Side chain edits in a minibinder against a thiamine-binding protein domain

The target was a thiamine-binding protein domain-containing protein, or possibly one domain of it: MLASFTILPFGVGEELKEHVAAVVALVADSGMDYRLGAMQTTIEGEQAEVMALIMRCHELMMERAPRVLTSITMDDRRGATGRLRGKVSDVEDVLLRGLEHE

The site covered several strands, neighboring loops and part of a helix. Facing it were two helices of a 65-residue minibinder, which started as: SEEERAARVAQIFANFEANLARLGRILRRAREVHGVPPDEVAEAGRLKEEYFVDNFLDRLEAALS

Co-folded model of the target and the binder:
């Protein structure tokens, strides 16, 4: 399963970068194939693992914000793998430089 | 190479515009479908736009250095 998701918190004030960084670290430490963007994160894996990771990210943000809107798009194509590398992979999110560049 | 740098800069601009467009759609749904109060939608939008601008400027600076 290839899935993309966006986590939009409300009522978080100037700490948004720190909250986004915490979610990014969770994705990076998952061992799942991923691509990180400023607005959208894309992951690929088995359906149960993909959905569990997205839920963990949502719950992490709920610990930091009183309200969270999470949007999920699942792109599941029978027999397809390695589709994540077909996206533009050379553009890095600035918030990820400390997590991916080491 | 100069060609690789130009391609990276073009992608940085494209990503910025795509992020703004996607944010607009999500904020509209937050207000119209999910009933988030208009002042909270505006605040979330402003904060996320500032994040996008900071990210865009940082990525652009790195690509041009």
């Amino acid at each position: 399963m290839l899935a993309s998701f966006t986590i939009l918190p409300f009522g978080v004030g100037e700490e948004l970068k720190e909250h986004v960084a915490a979610v990014v670290a969770l994705v990076a430490d998952s061992g799942m194939d991923y691509r990180l963007g400023a607005m959208q994160t894309t992951i690929e894996g088995e359906q149960a693992e993909v959905m569990a990771l997205i839920m963990r990210c949502h719950e992490l943000m709920m610990e930091r914000a009183p309200r969270v809107l999470t949007s999920i798009t699942m792109d599941d194509r029978r027999g397809a793998t390695g589709r994540l590398r077909g996206k533009v992979s050379d553009v890095e999110d600035v918030l990820l430089r400390g997590l991916e560049h080491e | 190479s100069e060609e690789e740098r130009a391609a990276r800069v073009a992608q940085i601009f494209a990503n910025f515009e795509a992020n703004l467009a996607r944010l607009g759609r999500i904020l509209r749904r937050a207000r119209e479908v999910h009933g988030v109060p208009p002042d909270e939608v505006a605040e979330a939008g402003r904060l996320k736009e500032e994040y996008f601008v900071d990210n865009f400027l940082d990525r652009l600076e790195a690509a041009l250095s």

The binder's first helix lay against target Thr6, Met39, Gln40, Arg67 and Leu69, while its connecting loop and second helix reached Phe10, Gly13, Lys17, Val20 and Ala38. All structures and changes in binding were computed rather than measured. Below, edited residues are always the binder's, and the partners they touch are the target's.

The first mutant changed isoleucine 12 to tyrosine, at a first-helix position with no lasting target contact. Introduced into the starting design, it produced a predicted loss in binding. The complex could no longer be modelled reliably, so the contacts offered no explanation.

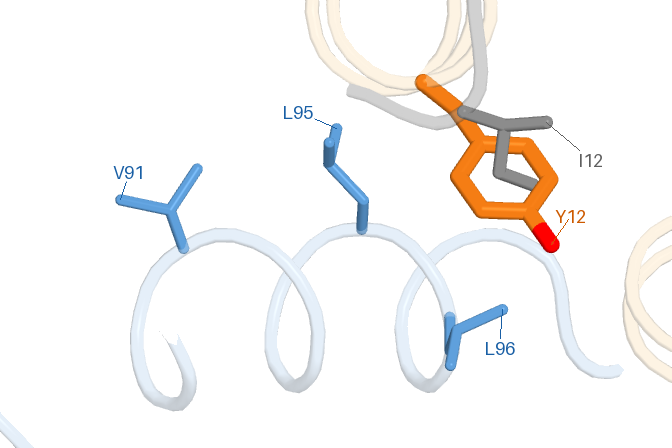
Isoleucine 12 (gray) to tyrosine (orange), with target Val91, Leu95 and Leu96 in blue. In every panel, a dashed line is a polar contact in that particular model; the discussion ignores those that don't recur across predictions.

The next edit was isoleucine 26 to glutamate, where the first helix rested on Thr6 and Met39. This variant was predicted to bind far better and became the working design. Glu26 still touched Met39 and added a hydrogen bond to Ser71, while binder Lys48 gained Leu8 and Leu16. The carboxylate probably suited a serine hydroxyl that isoleucine could not satisfy.

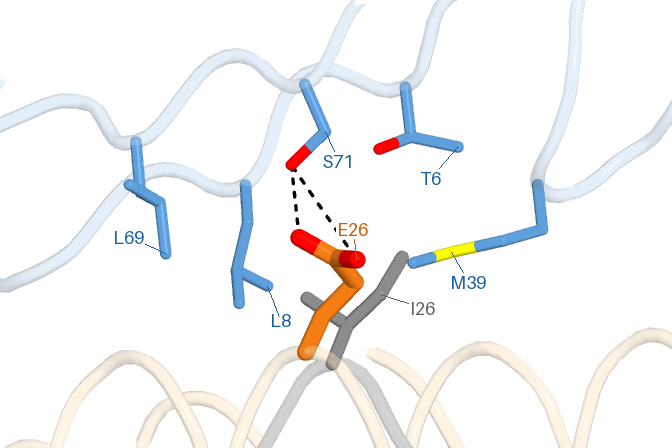
Isoleucine 26 to glutamate, with target Thr6, Met39 and Ser71.

Leucine 23 to valine shortened another first-helix residue lying on Met39. Once it was in the sequence, predicted affinity was far lower. No dependable placement emerged. Valine has less reach and favors helices less, and either could have mattered.

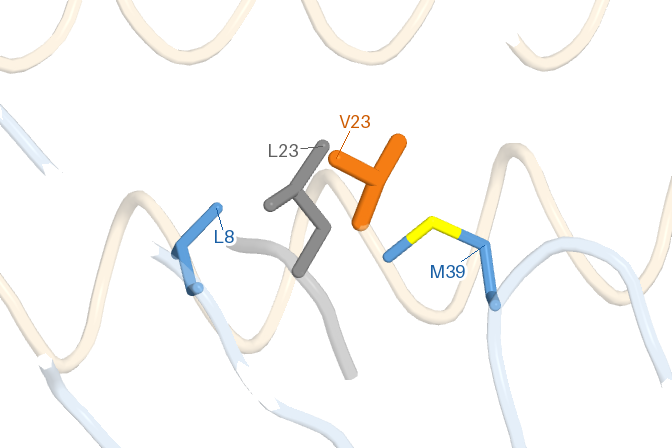
Leucine 23 to valine, with target Leu8 and Met39.

Valine 36 to tryptophan enlarged a loop residue that sat against Phe10 and Arg67. With this edit, computed binding went down sharply. The binder's position became uncertain, perhaps because the fused rings could not fit there.

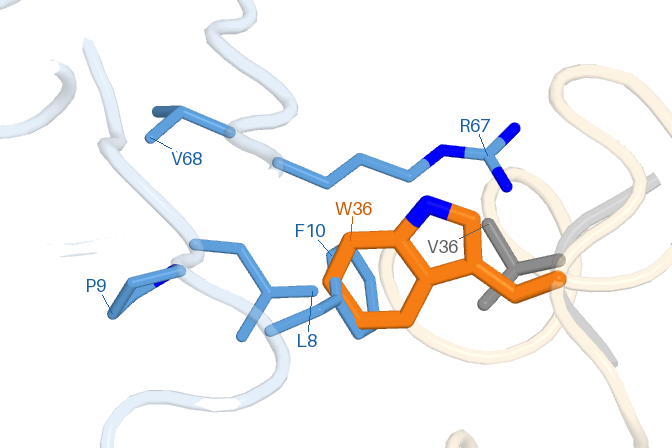
Valine 36 to tryptophan, overlaid on the earlier pose, with target Phe10 and Arg67.

Arginine 22 to leucine replaced a first-helix residue that touched Thr6, Met39 and Gln40 and hydrogen bonded to Gln40. It was worth a look, because it improved predicted binding, and it joined the working design. Leu22 covered Met39 and Gln40 without the bond, suggesting that compact nonpolar packing served better here than a flexible, charged chain.

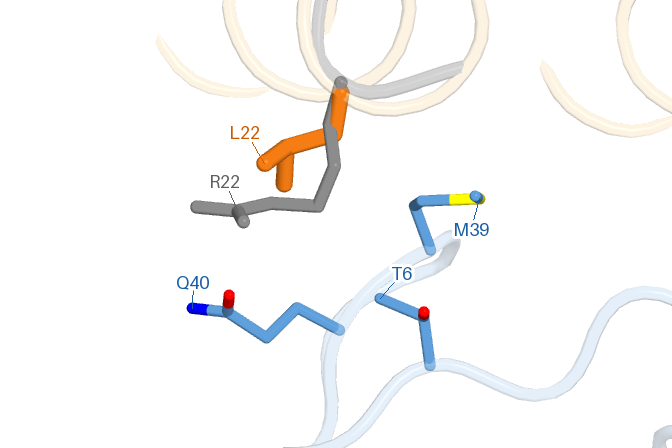
Arginine 22 to leucine, with target Thr6, Met39 and Gln40.

Leucine 27 to arginine put a charge where the first helix grazed Leu8. The variant was expected to bind about equally and was not kept. Arg27 also only brushed Leu8, so the position probably contributed little either way.

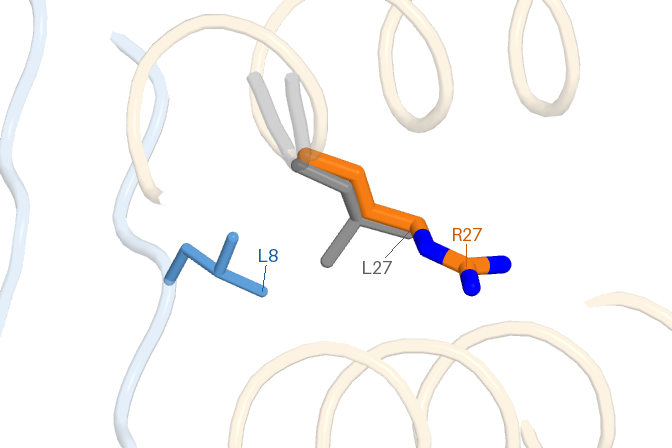
Leucine 27 to arginine, with target Leu8.

Leucine 47 to alanine trimmed a second-helix residue resting on Gly13. Introduced into the working design, it produced no net change in predicted binding, and leucine stayed. Ala47 only skimmed Gly13 and Leu16, suggesting that the larger side chain had added little.

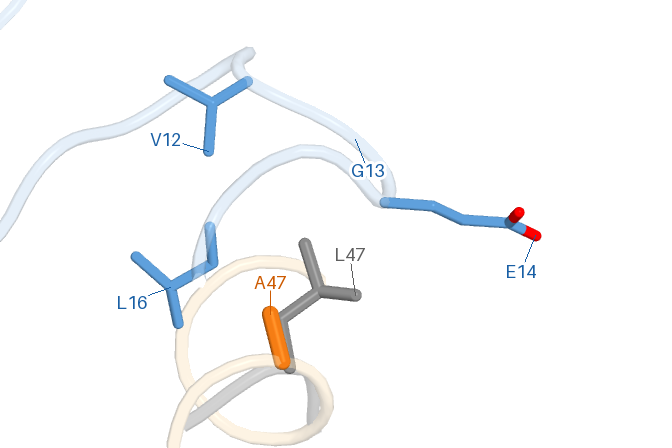
Leucine 47 to alanine, with target Gly13 and Leu16.

Lysine 48 to isoleucine altered the neighboring residue, which lay across Leu8 and Leu16. This variant was predicted to bind worse. Ile48 kept Leu16 but lost Leu8, so lysine's long carbon chain probably supplied reach that the branched replacement lacked.

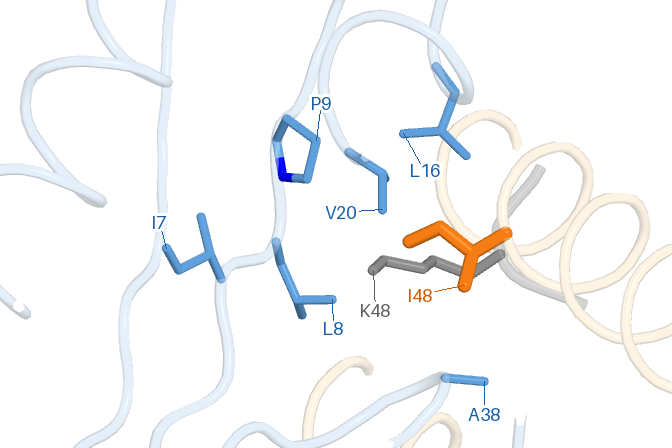
Lysine 48 to isoleucine, with target Leu8 and Leu16.

One mutant combined leucine 22 to valine, histidine 34 to leucine and arginine 59 to tyrosine. Leu22 had touched Met39 and Gln40, and His34, ending the first helix, had touched Leu69 and made a backbone hydrogen bond with Arg67. Arg59, on the second helix, had formed a salt bridge with Asp93. With all three in the sequence, modelled affinity was far lower. Val22 and Leu34 kept the same partners, while Tyr59 traded the salt bridge for packing against Glu92, Leu95, Leu96 and Leu99. The lost charge pair may have hurt, but no edit was isolated.

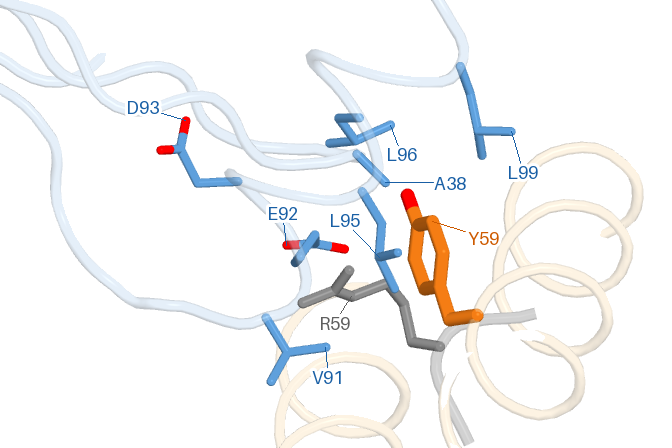
Arginine 59 to tyrosine, with target Glu92, Asp93 and Leu96.

Phenylalanine 52 to valine removed a second-helix ring from Ala38 and Met39. Predicted binding stayed put, and phenylalanine was retained. Val52 held only Met39, but binder Asn55 picked up Ala38 and binder Lys48 reached Met39, possibly compensating.

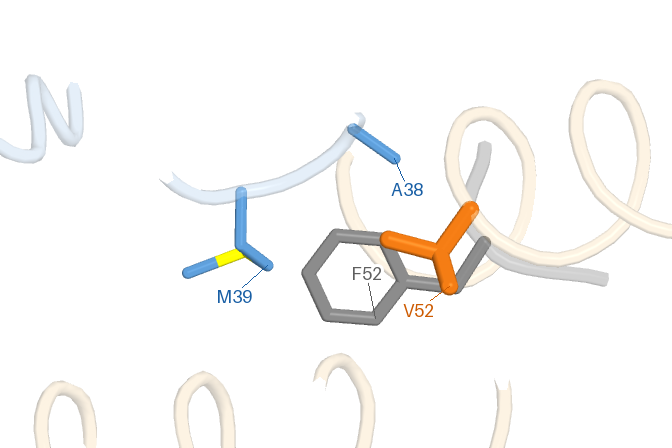
Phenylalanine 52 to valine, with target Ala38 and Met39.

Next came asparagine 15 to aspartate, leucine 47 to alanine and glutamate 50 to lysine. On the first helix, Asn15 had hydrogen bonded to Asp90. On the second, Leu47 had touched Gly13, and Glu50 had sat near the similarly charged Glu14. The combination improved predicted binding, and all three edits entered the working design. Asp15 had no regular partner, Ala47 nestled against Glu14 and Leu16, and Lys50 formed a salt bridge with Glu15. Replacing repulsion with attraction at this acidic loop was a plausible reason, though only the alanine had been tested alone.

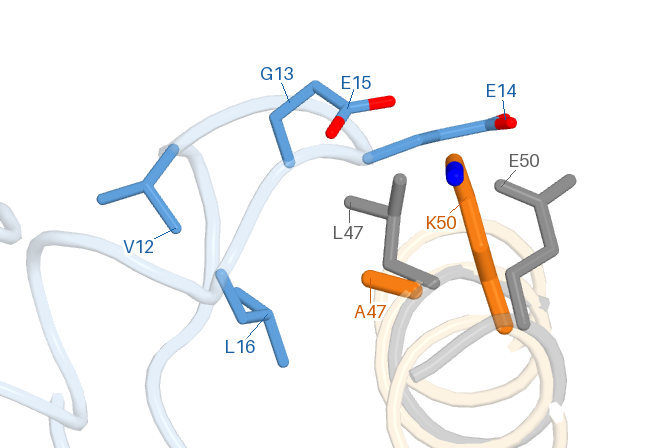
Leucine 47 to alanine and glutamate 50 to lysine, with target Glu14, Glu15 and Leu16.

Phenylalanine 52 to tyrosine added a hydroxyl to the ring on Ala38 and Met39. The variant was expected to bind far worse. Tyr52 kept both partners, but binder Glu26 switched its hydrogen bond from Ser71 to Thr6. Accommodating the hydroxyl may have shifted the binder, although the local contacts did not explain so large a loss.

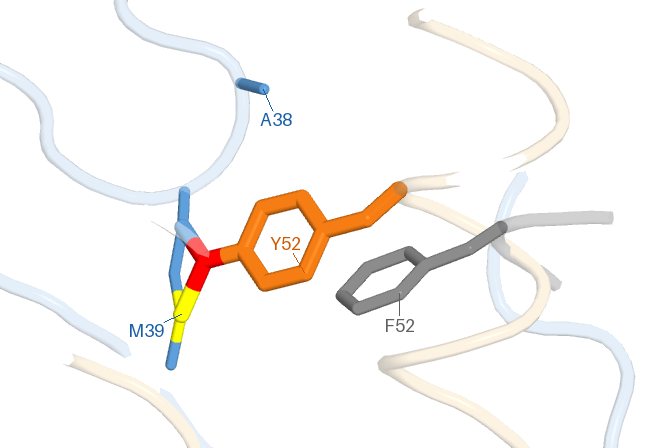
Phenylalanine 52 to tyrosine, with target Ala38 and Met39.

Glutamate 40 to tyrosine, alanine 44 to leucine and alanine 47 to tyrosine added bulk along the second helix. Glu40 had grazed Phe10, Ala44 had rested on it, and Ala47 had met Glu14 and Leu16. Together the edits produced a large predicted loss in binding. Tyr40 reached Phe10 and Gly11, Leu44 touched Leu8, Phe10 and Leu16, and Tyr47 met Gly13 and Glu14. However, binder Arg46 lost its salt bridge to Glu14, so the bulk may have disturbed how the helix sat.

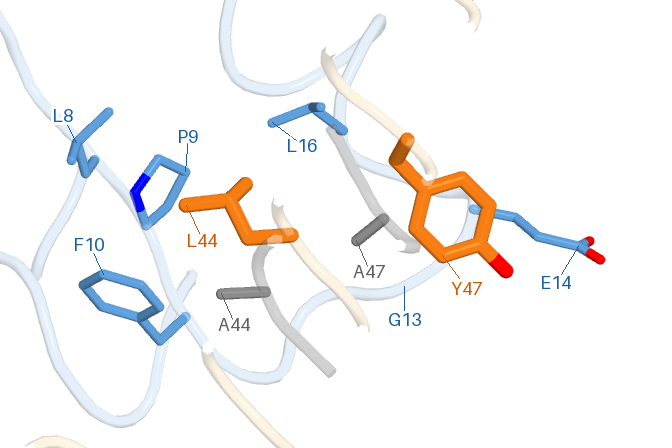
Alanine 44 to leucine and alanine 47 to tyrosine, with target Phe10, Glu14 and Leu16.

Another mutant took leucine 27 to phenylalanine, glycine 35 to tryptophan and valine 36 to aspartate. Leu27 had touched Leu8, while in the loop Gly35 had brushed Arg67 and Val36 had met Phe10 and Arg67. This variant was predicted to bind far worse. It had no trustworthy bound arrangement. Losing a flexible glycine or placing a charge against target Phe10 could have contributed.

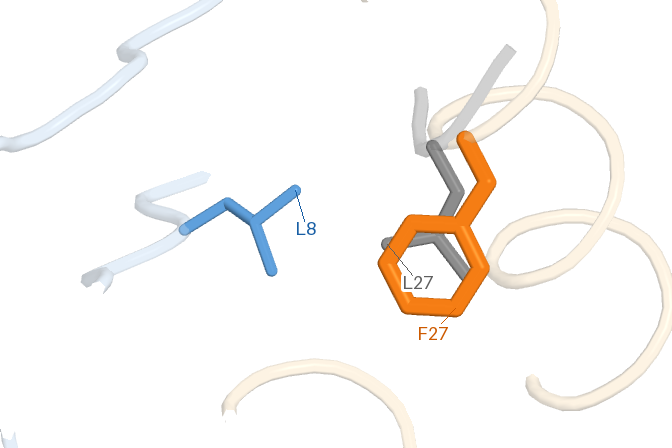
Leucine 27 to phenylalanine, overlaid on the earlier pose, with target Leu8.

Arginine 29 to leucine came with valine 36 to isoleucine and alanine 47 to serine. Arg29, on the first helix, had hydrogen bonded to Ser71, Val36 had touched Phe10 and Arg67, and Ala47 had touched Glu14 and Leu16. Once these were in, computed affinity was lower. Leu29 only skimmed Leu69 and Ser71, Ile36 kept its partners, and Ser47 bonded to the Gly13 backbone. Binder Arg46 again lost its salt bridge to Glu14, a possible cause that could not be assigned to one edit.

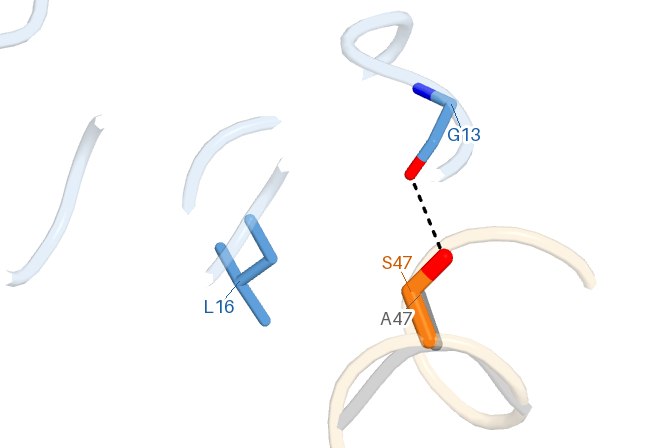
Alanine 47 to serine, with the old binder overlaid on the new pose beside target Gly13 and Leu16.

Valine 36 to tyrosine revisited the loop contact with Phe10 and Arg67. Predicted binding stayed about level, and valine remained. Tyr36 kept both partners and added a hydrogen bond to Arg67. A single ring apparently fitted where tryptophan had not, though the extra bond brought no net gain.

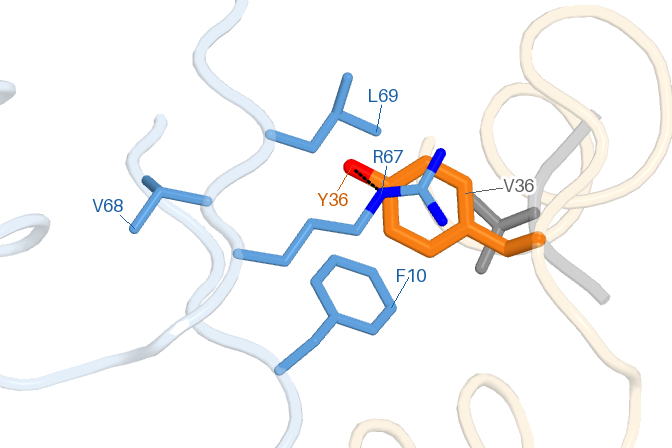
Valine 36 to tyrosine, with target Phe10 and Arg67.

Arginine 29 to serine shortened one of the residues bonded to Ser71. It was worth a look, because it did not move predicted binding, though it was not kept. Ser29 had no persistent contact, so the arginine's bond seemed dispensable, perhaps because binder Glu26 already served target Ser71.

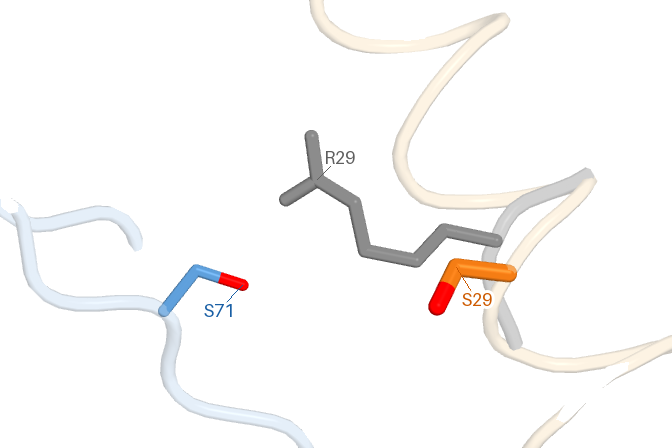
Arginine 29 to serine, with target Ser71.

Asparagine 19 to isoleucine was combined with glutamate 40 to tryptophan and lysine 50 to asparagine. Asn19, on the first helix, had touched Met39, Glu40 had grazed Phe10, and Lys50 had paired with Glu15. The variant was expected to bind far worse. Ile19 met Ala38 and Met39, and Trp40 spread over Phe10, Gly11, Pro66 and Arg67, but Asn50 only brushed Glu14, and binder Leu22 left Met39 and Gln40. The lost salt bridge and packing probably outweighed the additions.

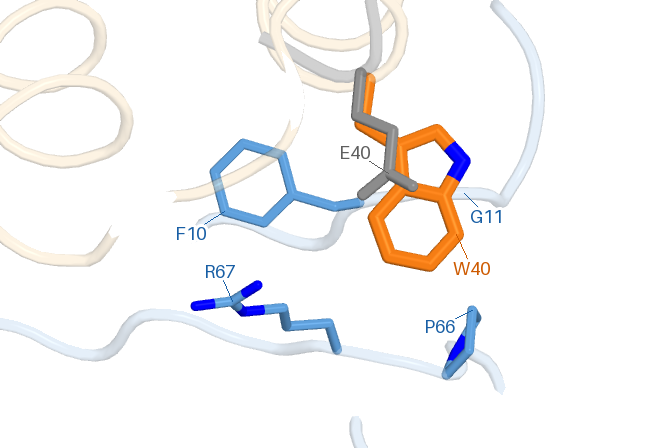
Glutamate 40 to tryptophan, with target Phe10, Gly11, Pro66 and Arg67.

Histidine 34 to aspartate came with alanine 47 to tyrosine and tyrosine 51 to tryptophan. His34 had met Arg67 and Leu69, Ala47 had met Glu14 and Leu16, and Tyr51, on the second helix, had covered Lys17, Val20 and Ala38. In the working design, these edits produced a large predicted loss in binding. The binder could not be placed reliably. Crowding by two enlarged side chains was plausible, but the aspartate could also have been responsible.

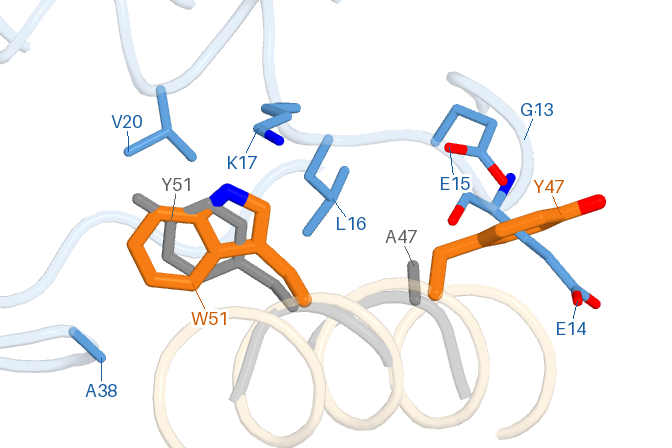
Tyrosine 51 to tryptophan and alanine 47 to tyrosine, overlaid on the earlier pose, with target Leu16, Lys17 and Val20.

The best design overall carried Asp15, Leu22, Glu26, Ala47 and Lys50, and was predicted to bind far better than the start, with a confidently modelled interface: SEEERAARVAQIFADFEANLALLGRELRRAREVHGVPPDEVAEAGRAKEKYFVDNFLDRLEAALS

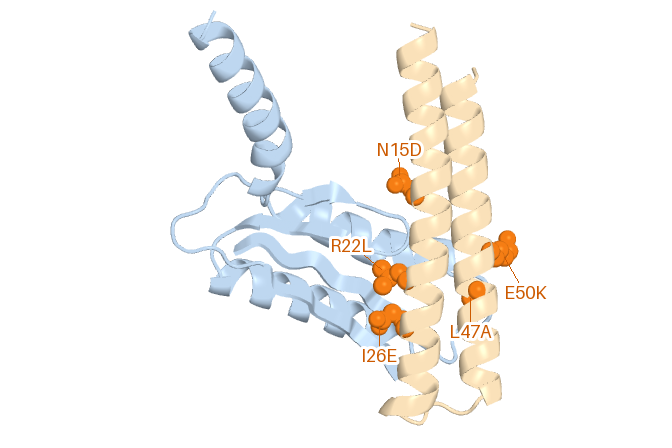
The final complex, with the target pale blue, the binder pale orange and side chains that differ from the start as orange spheres.

On the binder's first helix, the predictions favored leucines at 22 and 23 against target Met39 and, most clearly, glutamate at 26 to bond with target Ser71. In the loop, valine or tyrosine at 36 suited target Phe10 and Arg67. On the second helix, they favored a long lysine at 48 across target Leu8 and Leu16, and nonpolar phenylalanine or valine at 52. Evidence from combined edits also supported alanines at 44 and 47, tyrosine at 51, and positive charges at 46 and 50 facing target Glu14 and Glu15.

The predictions argued against tyrosine at binder positions 12 and 52, valine at 23, tryptophan at 36, isoleucine at 48 and several bulky additions at once along the second helix. Extra contacts tended not to help when existing packing or charge pairs were lost along the way.